Client: What is the starting design, and how does it sit on its target?

Consultant: It is a nanobody against the molecular chaperone DnaJ from Aliarcobacter cryaerophilus, possibly just one domain of it. All structures and binding effects here are computed, not measured.

Client: These are the sequences I have.

Target: MNYDDFIKAVELFGIISNMSKKDIKKRYLKLSKKYHPDMSGGSNEKFMELKKSYEILQEYMDSYNFSFEESEFKKQFPAFTNYKNWVK

Starting nanobody: EVQLVESGGGLVQAGGSLRLSCAASGSTLGAFSSRWYRQAPGKQRELVASITSDGFTGYVDSVKGRFTISRDNAENTLYLQMNSLKPEDTAVYYCWDMEYVGGFVSYWGQGTQVTVSS

This is the structural model for those sequences.
């Protein structure tokens, strides 16, 4: 994976900033349906290039080092911000 | 030959609004994703907004709630509605579109100047 291929995948999927793995997959599924070879706007070439771009994003996500600190948890899940420490 | 031509820029007072247009020719705009970028004098070009072929939109935080990206497939035109403009929005705005031509390739417009006076 190189940076140019990564940036093209980000651009293709319309990613601006952060995005969940679940939402990236949802977008992949929508795009793959639209450009499937059986569709008027689709082709085998487009479909395979789309899949390749999604695999680049999957590699990025699979290689990502997550932060497991409380500050990151509260940032990602603000609905739980009034959550007292259960074990302490 | 794919061409993207921006229009709708100009001088506007802070708090005002502008609508930018990007007309595409030689290709159907928005087959994959389309974007607006901007570049202020002496700064690097930065992403502003993105829209996918299925209509999913995204914005950088500095413009969220003030700018709206949209696409008219019948007119083959990309739009950026800019409301509540601030002096820091002053920049050349560029249209960008992704096409499949033996691979995914991006295209840029020439840019349109937006100047926001205080």
């Amino acid at each position: 994976m190189n940076y140019d291929d990564f940036i093209k995948a980000v651009e293709l999927f319309g990613i601006i900033s952060n995005m969940s793995k679940k939402d990236i997959k949802k977008r992949y599924l929508k795009l793959s349906k639209k450009y499937h070879p059986d569709m008027s706007g689709g082709s085998n070439e487009k479909f395979m290039e789309l899949k390749k771009s999604y695999e680049i994003l999957q590699e990025y996500m699979d290689s990502y080092n997550f932060s497991f600190e409380e500050s990151e948890f509260k940032k990602q899940f603000p609905a739980f911000t009034n959550y007292k420490n259960w074990v302490k | 030959e794919v061409q993207l031509v921006e229009s709708g820029g100009g001088l506007v007072q802070a708090g005002g609004s502008l609508r930018l247009s990007c007309a595409a020719s030689g290709s159907t705009l928005g087959a994959f994703s389309s974007r607006w970028y901007r570049q202020a004098p002496g700064k690097q070009r930065e992403l502003v907004a993105s829209i996918t072929s299925d209509g999913f939109t995204g914005y950088v935080d500095s413009v969220k709630g003030r700018f709206t990206i949209s696409r008219d497939n019948a007119e083959n035109t990309l739009y950026l509605q800019m409301n509540s403009l601030k002096p820091e929005d002053t920049a050349v705005y560029y249209c960008w579109d992704m096409e499949y031509v033996g691979g995914f390739v991006s295209y840029w417009g020439q840019g349109t100047q937006v100047t926001v006076s205080s």

Consultant: Numbering runs sequentially along each chain, with no antibody scheme. In CDR1, the binder's A31, S33 and R35 form hydrogen bonds with the target's Y35, E11 and I15, while its F32 rests against the target's L12, Y35 and K46. CDR2 covers the target's I16, M19 and R27, with framework residue L47 also meeting I16. CDR3 lies across the target's helical residues E11, L12, E45, K46 and E49.

Each trial mutates the binder and is compared with the parent sequence, meaning the best design so far.

Client: Trial 1 combines T57A in CDR2 with E99Y in CDR3. Neither original residue has a steady contact with the target. What happens?

Consultant: The pair is expected to reduce affinity, and the variant has no reliable pose. The contacts don't explain this, and neither mutation can be singled out.

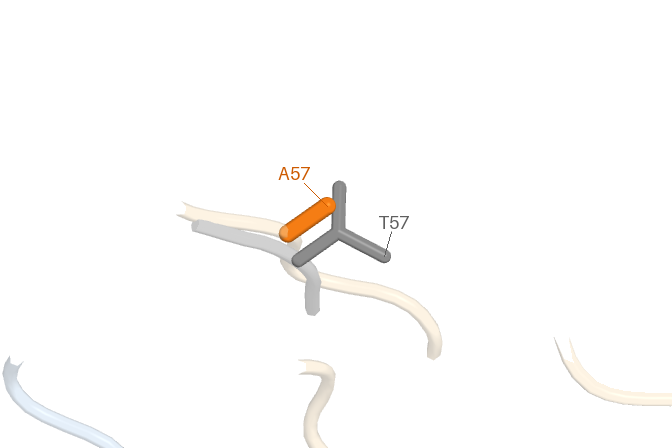
T57A, with no target residue near enough to draw; close-ups show old side chains in gray, new ones in orange and target residues in blue. Only one of the repeated predictions is pictured each time, with dashes for its possible hydrogen bonds; the description keeps to bonds found in a majority of the models.

Client: Trial 2 is S50V in CDR2, where the serine lies against the target's I16.

Consultant: Predicted affinity is about the same. Valine keeps that contact and also reaches the target's G14, so the hydroxyl seems dispensable, though the extra nonpolar surface earns nothing. The parent sequence stays.

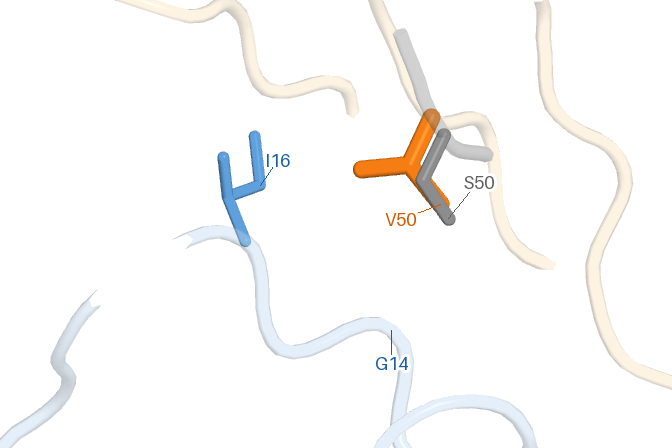
S50V beside the target's G14 and I16.

Client: In trial 3, A31W changes the CDR1 residue whose backbone bonds to the target's Y35, and Y100N changes the CDR3 ring lying on the target's E45, K46 and E49.

Consultant: The calculation disfavors the combination and cannot place it with confidence. Tryptophan may crowd CDR1, or asparagine may cover too little of the target helix; the effects can't be separated.

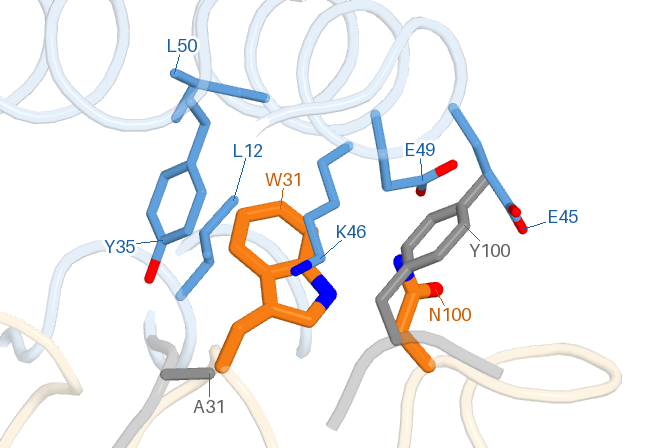
A31W and Y100N with the target's L12, Y35, E45, K46, E49 and L50.

Client: What about trial 4, F32Y with Y59W? F32 in CDR1 meets the target's L12, Y35 and K46, and Y59 in CDR2 just grazes its I16.

Consultant: Little change in affinity is expected. Y32 keeps the target's L12 and Y35 but not K46, W59 still only grazes I16, and the binder's F56 leaves the target's M19. Both positions remain aromatic, which may be why the pair is tolerated.

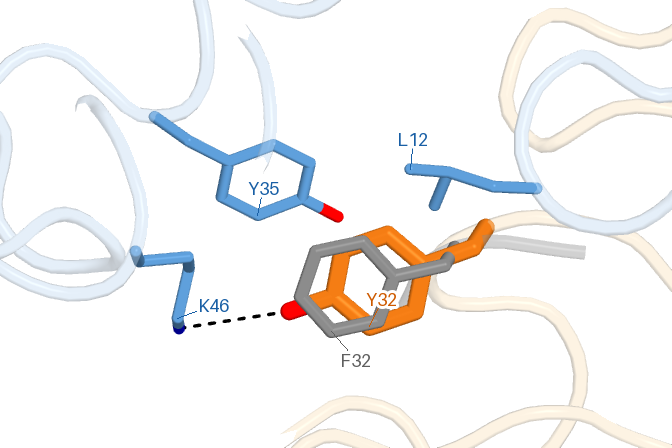
F32Y near the target's L12, Y35 and K46.

Client: Trial 5 enlarges a CDR2 ring with F56W. The phenylalanine rests on the target's M19 and R27.

Consultant: The calculation has no real preference. Tryptophan stays on M19 and gives up R27, so a larger ring appears to fit without adding anything.

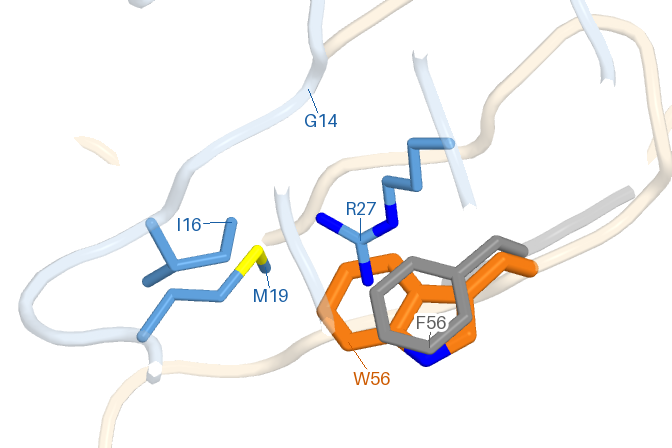
F56W among the target's G14, I16, M19 and R27.

Client: Trial 6 is D54T, at a CDR2 aspartate that brushes the target's K30.

Consultant: Expected affinity hardly moves. Threonine settles against K30, and the binder's F56 gains K30 while losing the target's M19. These shifts may offset each other, and the negative charge does not seem essential in this parent sequence.

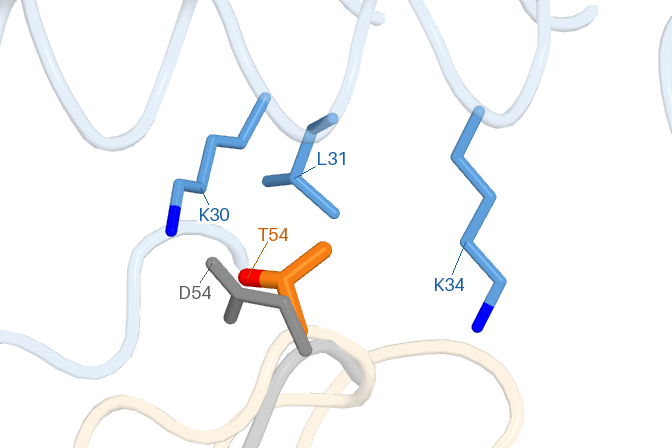
D54T with the target's K30, L31 and K34.

Client: And W96H in trial 7? That CDR3 tryptophan lies against the target's E11.

Consultant: It is expected to reduce affinity sharply, and no dependable pose emerges. Histidine is aromatic but smaller and more polar. Tryptophan's broad face probably covers the glutamate's carbon chain, and may also support the binder's own loops.

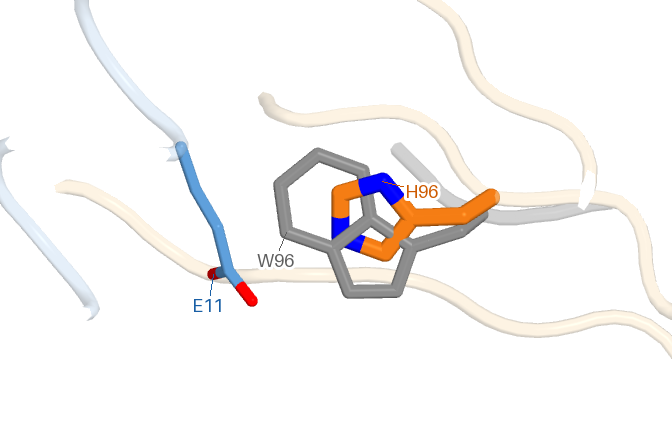
W96H next to the target's E11.

Client: Trial 8 introduces S53R in CDR2. The serine lightly touches the target's L31, K34 and Y35.

Consultant: This is strongly disfavored by the calculation, which leaves the binding mode uncertain. A long, positive side chain plausibly lacks room here and would be repelled by the target's K34.

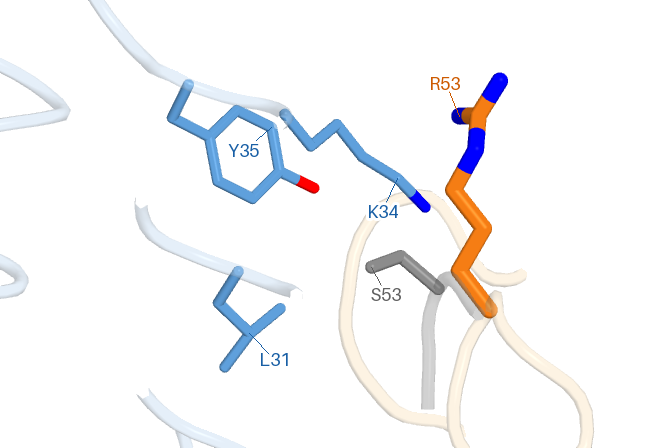
S53R facing the target's L31, K34 and Y35.

Client: Trial 9 puts S53A at the same lightly touching serine.

Consultant: That is neutral in the calculation. Alanine retains only a faint contact with the target's K34. The hydroxyl apparently contributes little, and the trouble with arginine more likely comes from its size or charge.

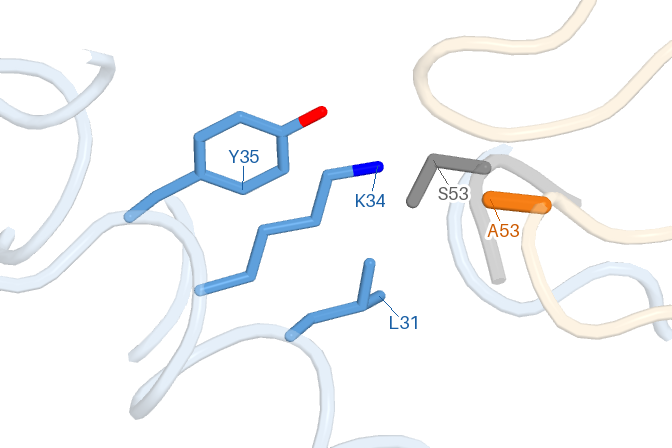
S53A near the target's L31, K34 and Y35.

Client: Trial 10 is R35F. The binder's arginine lies along the target's E11 and hydrogen-bonds to the backbone of its I15.

Consultant: The mutation is expected to reduce affinity, with no trustworthy pose to inspect. Phenylalanine offers bulk, but it cannot donate that hydrogen bond or complement the nearby glutamate's charge, which is a likely cause.

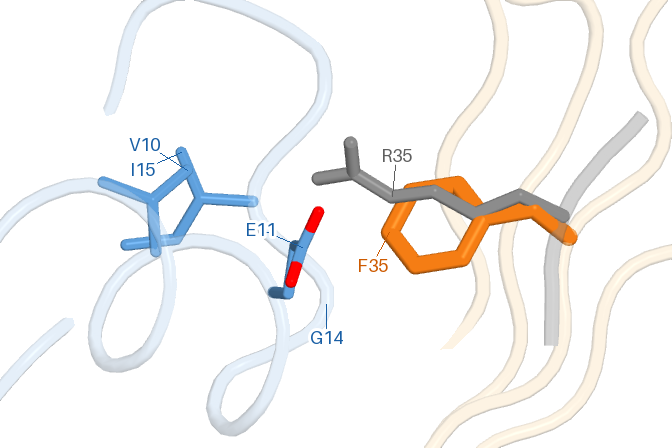
R35F with the target's V10, E11, G14 and I15.

Client: Trial 11 removes a hydroxyl with Y100F, on the ring that covers the target's E45, K46 and E49.

Consultant: The calculation favors it, and this becomes the parent sequence. Phenylalanine touches the same residues, so the contacts alone don't explain the gain. Charged side chains have nonpolar stems, and perhaps the ring lies on those while a hydroxyl has no useful partner.

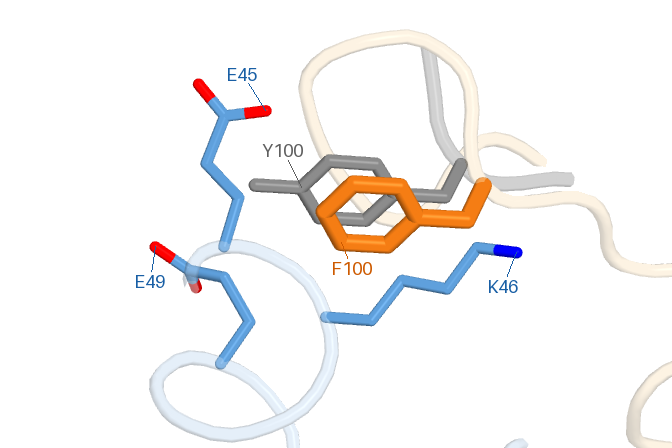
Y100F against the target's E45, K46 and E49.

Client: Trial 12 pairs E99Y with F100Y. E99 has no lasting target contact, and F100 sits on the target's E45, K46 and E49.

Consultant: Together they are expected to reduce affinity. Y99 finds no steady partner, and Y100 keeps the same neighbors. Restoring the hydroxyl undoes the previous gain and could account for the result, so the share of E99Y is unclear. F100 stays.

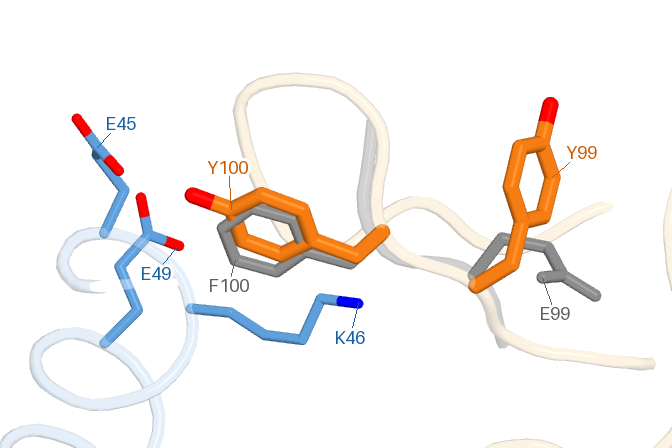
F100Y and E99Y with the target's E45, K46 and E49.

Client: Trial 13 has G58Y and F104E. G58 in CDR2 skims the target's I16. F104 in CDR3 rests on the target's L12, E49 and L50, and its backbone bonds to the target's K8.

Consultant: A large reduction in affinity is expected, and the pose cannot be resolved. Glutamate would put a negative charge beside leucines and another glutamate, while tyrosine might crowd I16. Either or both could be responsible.

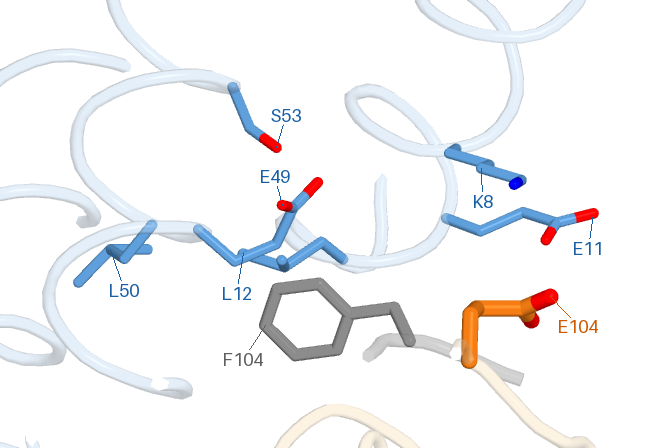
F104E near the target's K8, E11, L12, E49 and L50.

Client: Trial 14 shrinks two CDR2 residues, with S53G and Y59S. S53 brushes the target's L31 and K34, and Y59 its I16.

Consultant: This pair is expected to enhance affinity, and both mutations enter the parent sequence. The G53 backbone hydrogen-bonds to the target's K34, while S59 remains at the edge of I16. Glycine may let the loop settle closer, which would fit alanine's neutrality and arginine's penalty, but neither mutation is tested alone.

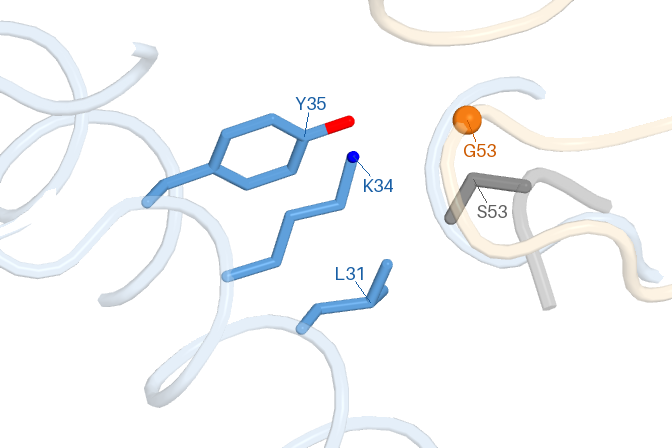
S53G beside the target's L31, K34 and Y35.

Client: In trial 15, F56V comes with G58S. F56 now touches the target's G14, M19 and R27, and G58 still skims its I16.

Consultant: The calculation strongly disfavors them. S58 gains firmer contact with I16, but V56 only grazes R27. The binder also loses bonds present in the parent sequence: T52's hydrogen bond and D54's salt bridge to the target's R27, and G53's bond to its K34. Since tryptophan is tolerated at 56, a large ring may help seat CDR2, although serine at 58 could also displace the loop.

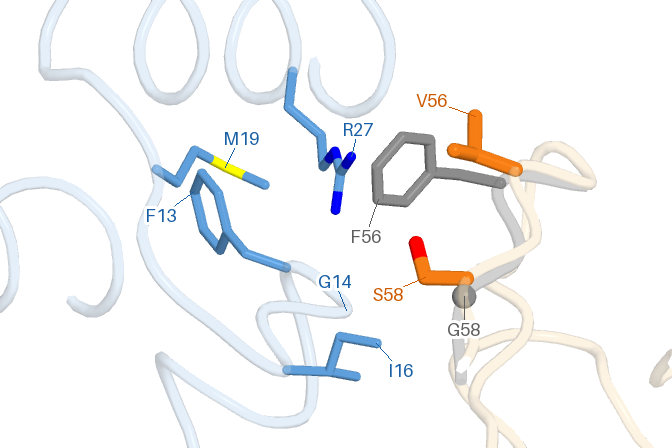
F56V and G58S with the target's F13, G14, I16, M19 and R27.

Client: Trial 16 is R35H, replacing the arginine that lies along the target's E11 and bonds to its I15 backbone.

Consultant: Affinity is expected to be greatly reduced. H35 touches E11 and bonds to its backbone instead of I15's. The binder's G30 and S33 gain hydrogen bonds to the target's K34 and L12, but T52 and D54 lose their bonds to the target's R27, and F56 leaves its M19. Considering phenylalanine too, arginine's reach and charge probably hold the binder in position, and new bonds elsewhere don't compensate.

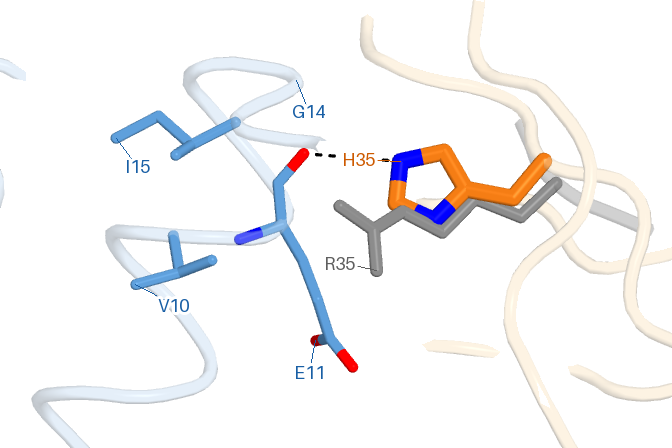
R35H with the target's V10, E11, G14 and I15.

Client: Trial 17 is E99Q, at the CDR3 glutamate with no steady target contact.

Consultant: It is favored by the calculation and joins the parent sequence. Glutamine has no steady contact either, so any explanation is indirect. Removing a negative charge may ease repulsion from the target's E11, E45 and E49. Tyrosine also removes it, but appears only alongside other mutations, so it doesn't test the idea.

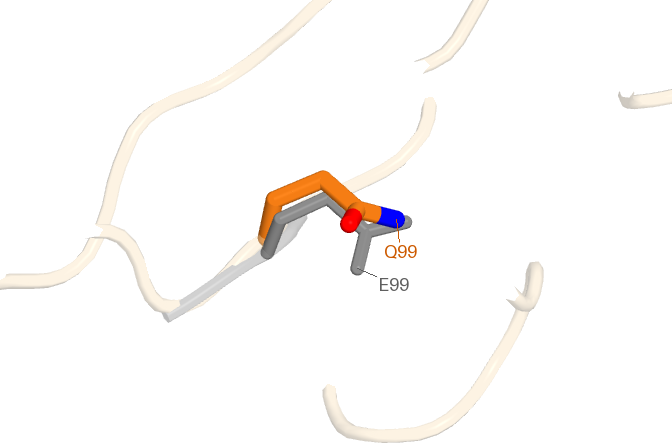
E99Q, with no target residue close enough to be shown.

Client: Trial 18 makes W96P, at the tryptophan against the target's E11.

Consultant: That is expected to reduce affinity severely, and the variant cannot be placed reliably. As with histidine, the broad ring is gone, and proline may additionally distort the backbone at the base of CDR3.

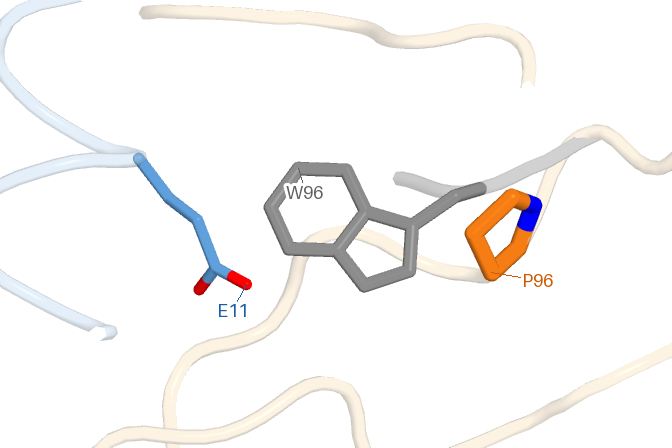
W96P near the target's E11, with the variant laid onto the parent sequence's pose.

Client: Trial 19 combines A31L and S33N in CDR1. A31's backbone bonds to the target's Y35, and S33 bonds to the backbone of the target's E11.

Consultant: The pair is heavily disfavored by the calculation. N33 bonds to the backbone at both E11 and L12 of the target, but L31 loses the Y35 bond and only brushes the target's K34 and Y35. The binder's D54 also leaves the target's L31, and F56 leaves its G14 and R27. Added bulk at either position may shift the binder enough to unseat CDR2.

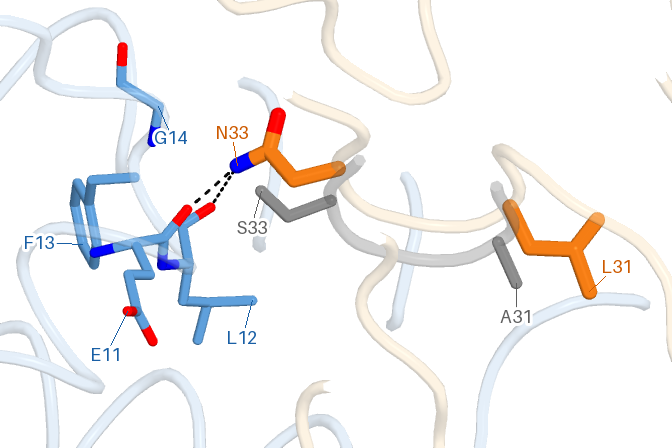
S33N and A31L with the target's E11, L12, F13 and G14.

Client: Which design is best overall?

Consultant: The one from trial 17, carrying S53G, Y59S, E99Q and Y100F. It is expected to enhance affinity greatly over the starting design, and its interface is predicted with confidence. The G53 hydrogen bond is not among its final contacts, so that explanation remains tentative.

Final nanobody: EVQLVESGGGLVQAGGSLRLSCAASGSTLGAFSSRWYRQAPGKQRELVASITGDGFTGSVDSVKGRFTISRDNAENTLYLQMNSLKPEDTAVYYCWDMQFVGGFVSYWGQGTQVTVSS

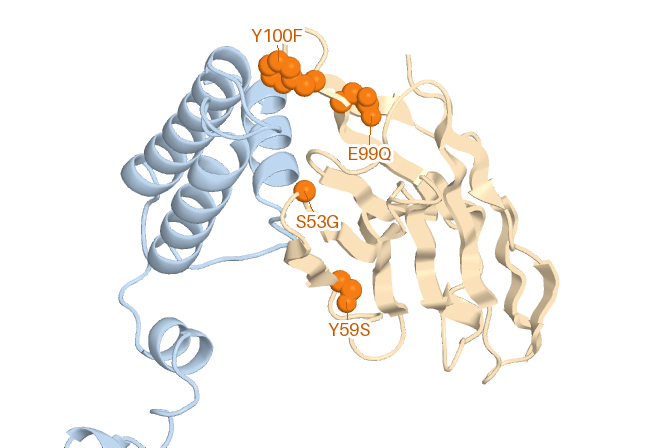
The final complex, with the target in pale blue, the binder in pale orange and the side chains that differ from the start as orange spheres.

Client: So what does this target want from a binder?

Consultant: Around the target's E11 and I15, the predictions favor arginine at binder position 35 and tryptophan at 96, whose substitutions are all disfavored. They also favor keeping the small A31 and S33, which hydrogen-bond to the target's Y35 and E11, though that evidence comes from paired mutations.

On the target's L12, Y35 and the helix spanning E45 to E49, the modelled interface rests on the binder's F32, M98, F100 and F104, with phenylalanine preferred to tyrosine at 100 and glutamine to glutamate at neighboring 99. In CDR2, the predictions favor a small residue at 53, best as glycine paired with S59, and a large ring at 56. The binder's T52 and D54 engage the target's R27, although threonine is tolerated at 54 in the starting design, and framework residues L47 and V60 cover the target's I16.

The calculation argues against arginine at 53 and against replacing R35 or W96. With less certainty, it also warns against bulk at 31, 33 or 58, shrinking the rings at 56 or 100, and a negative charge at 104.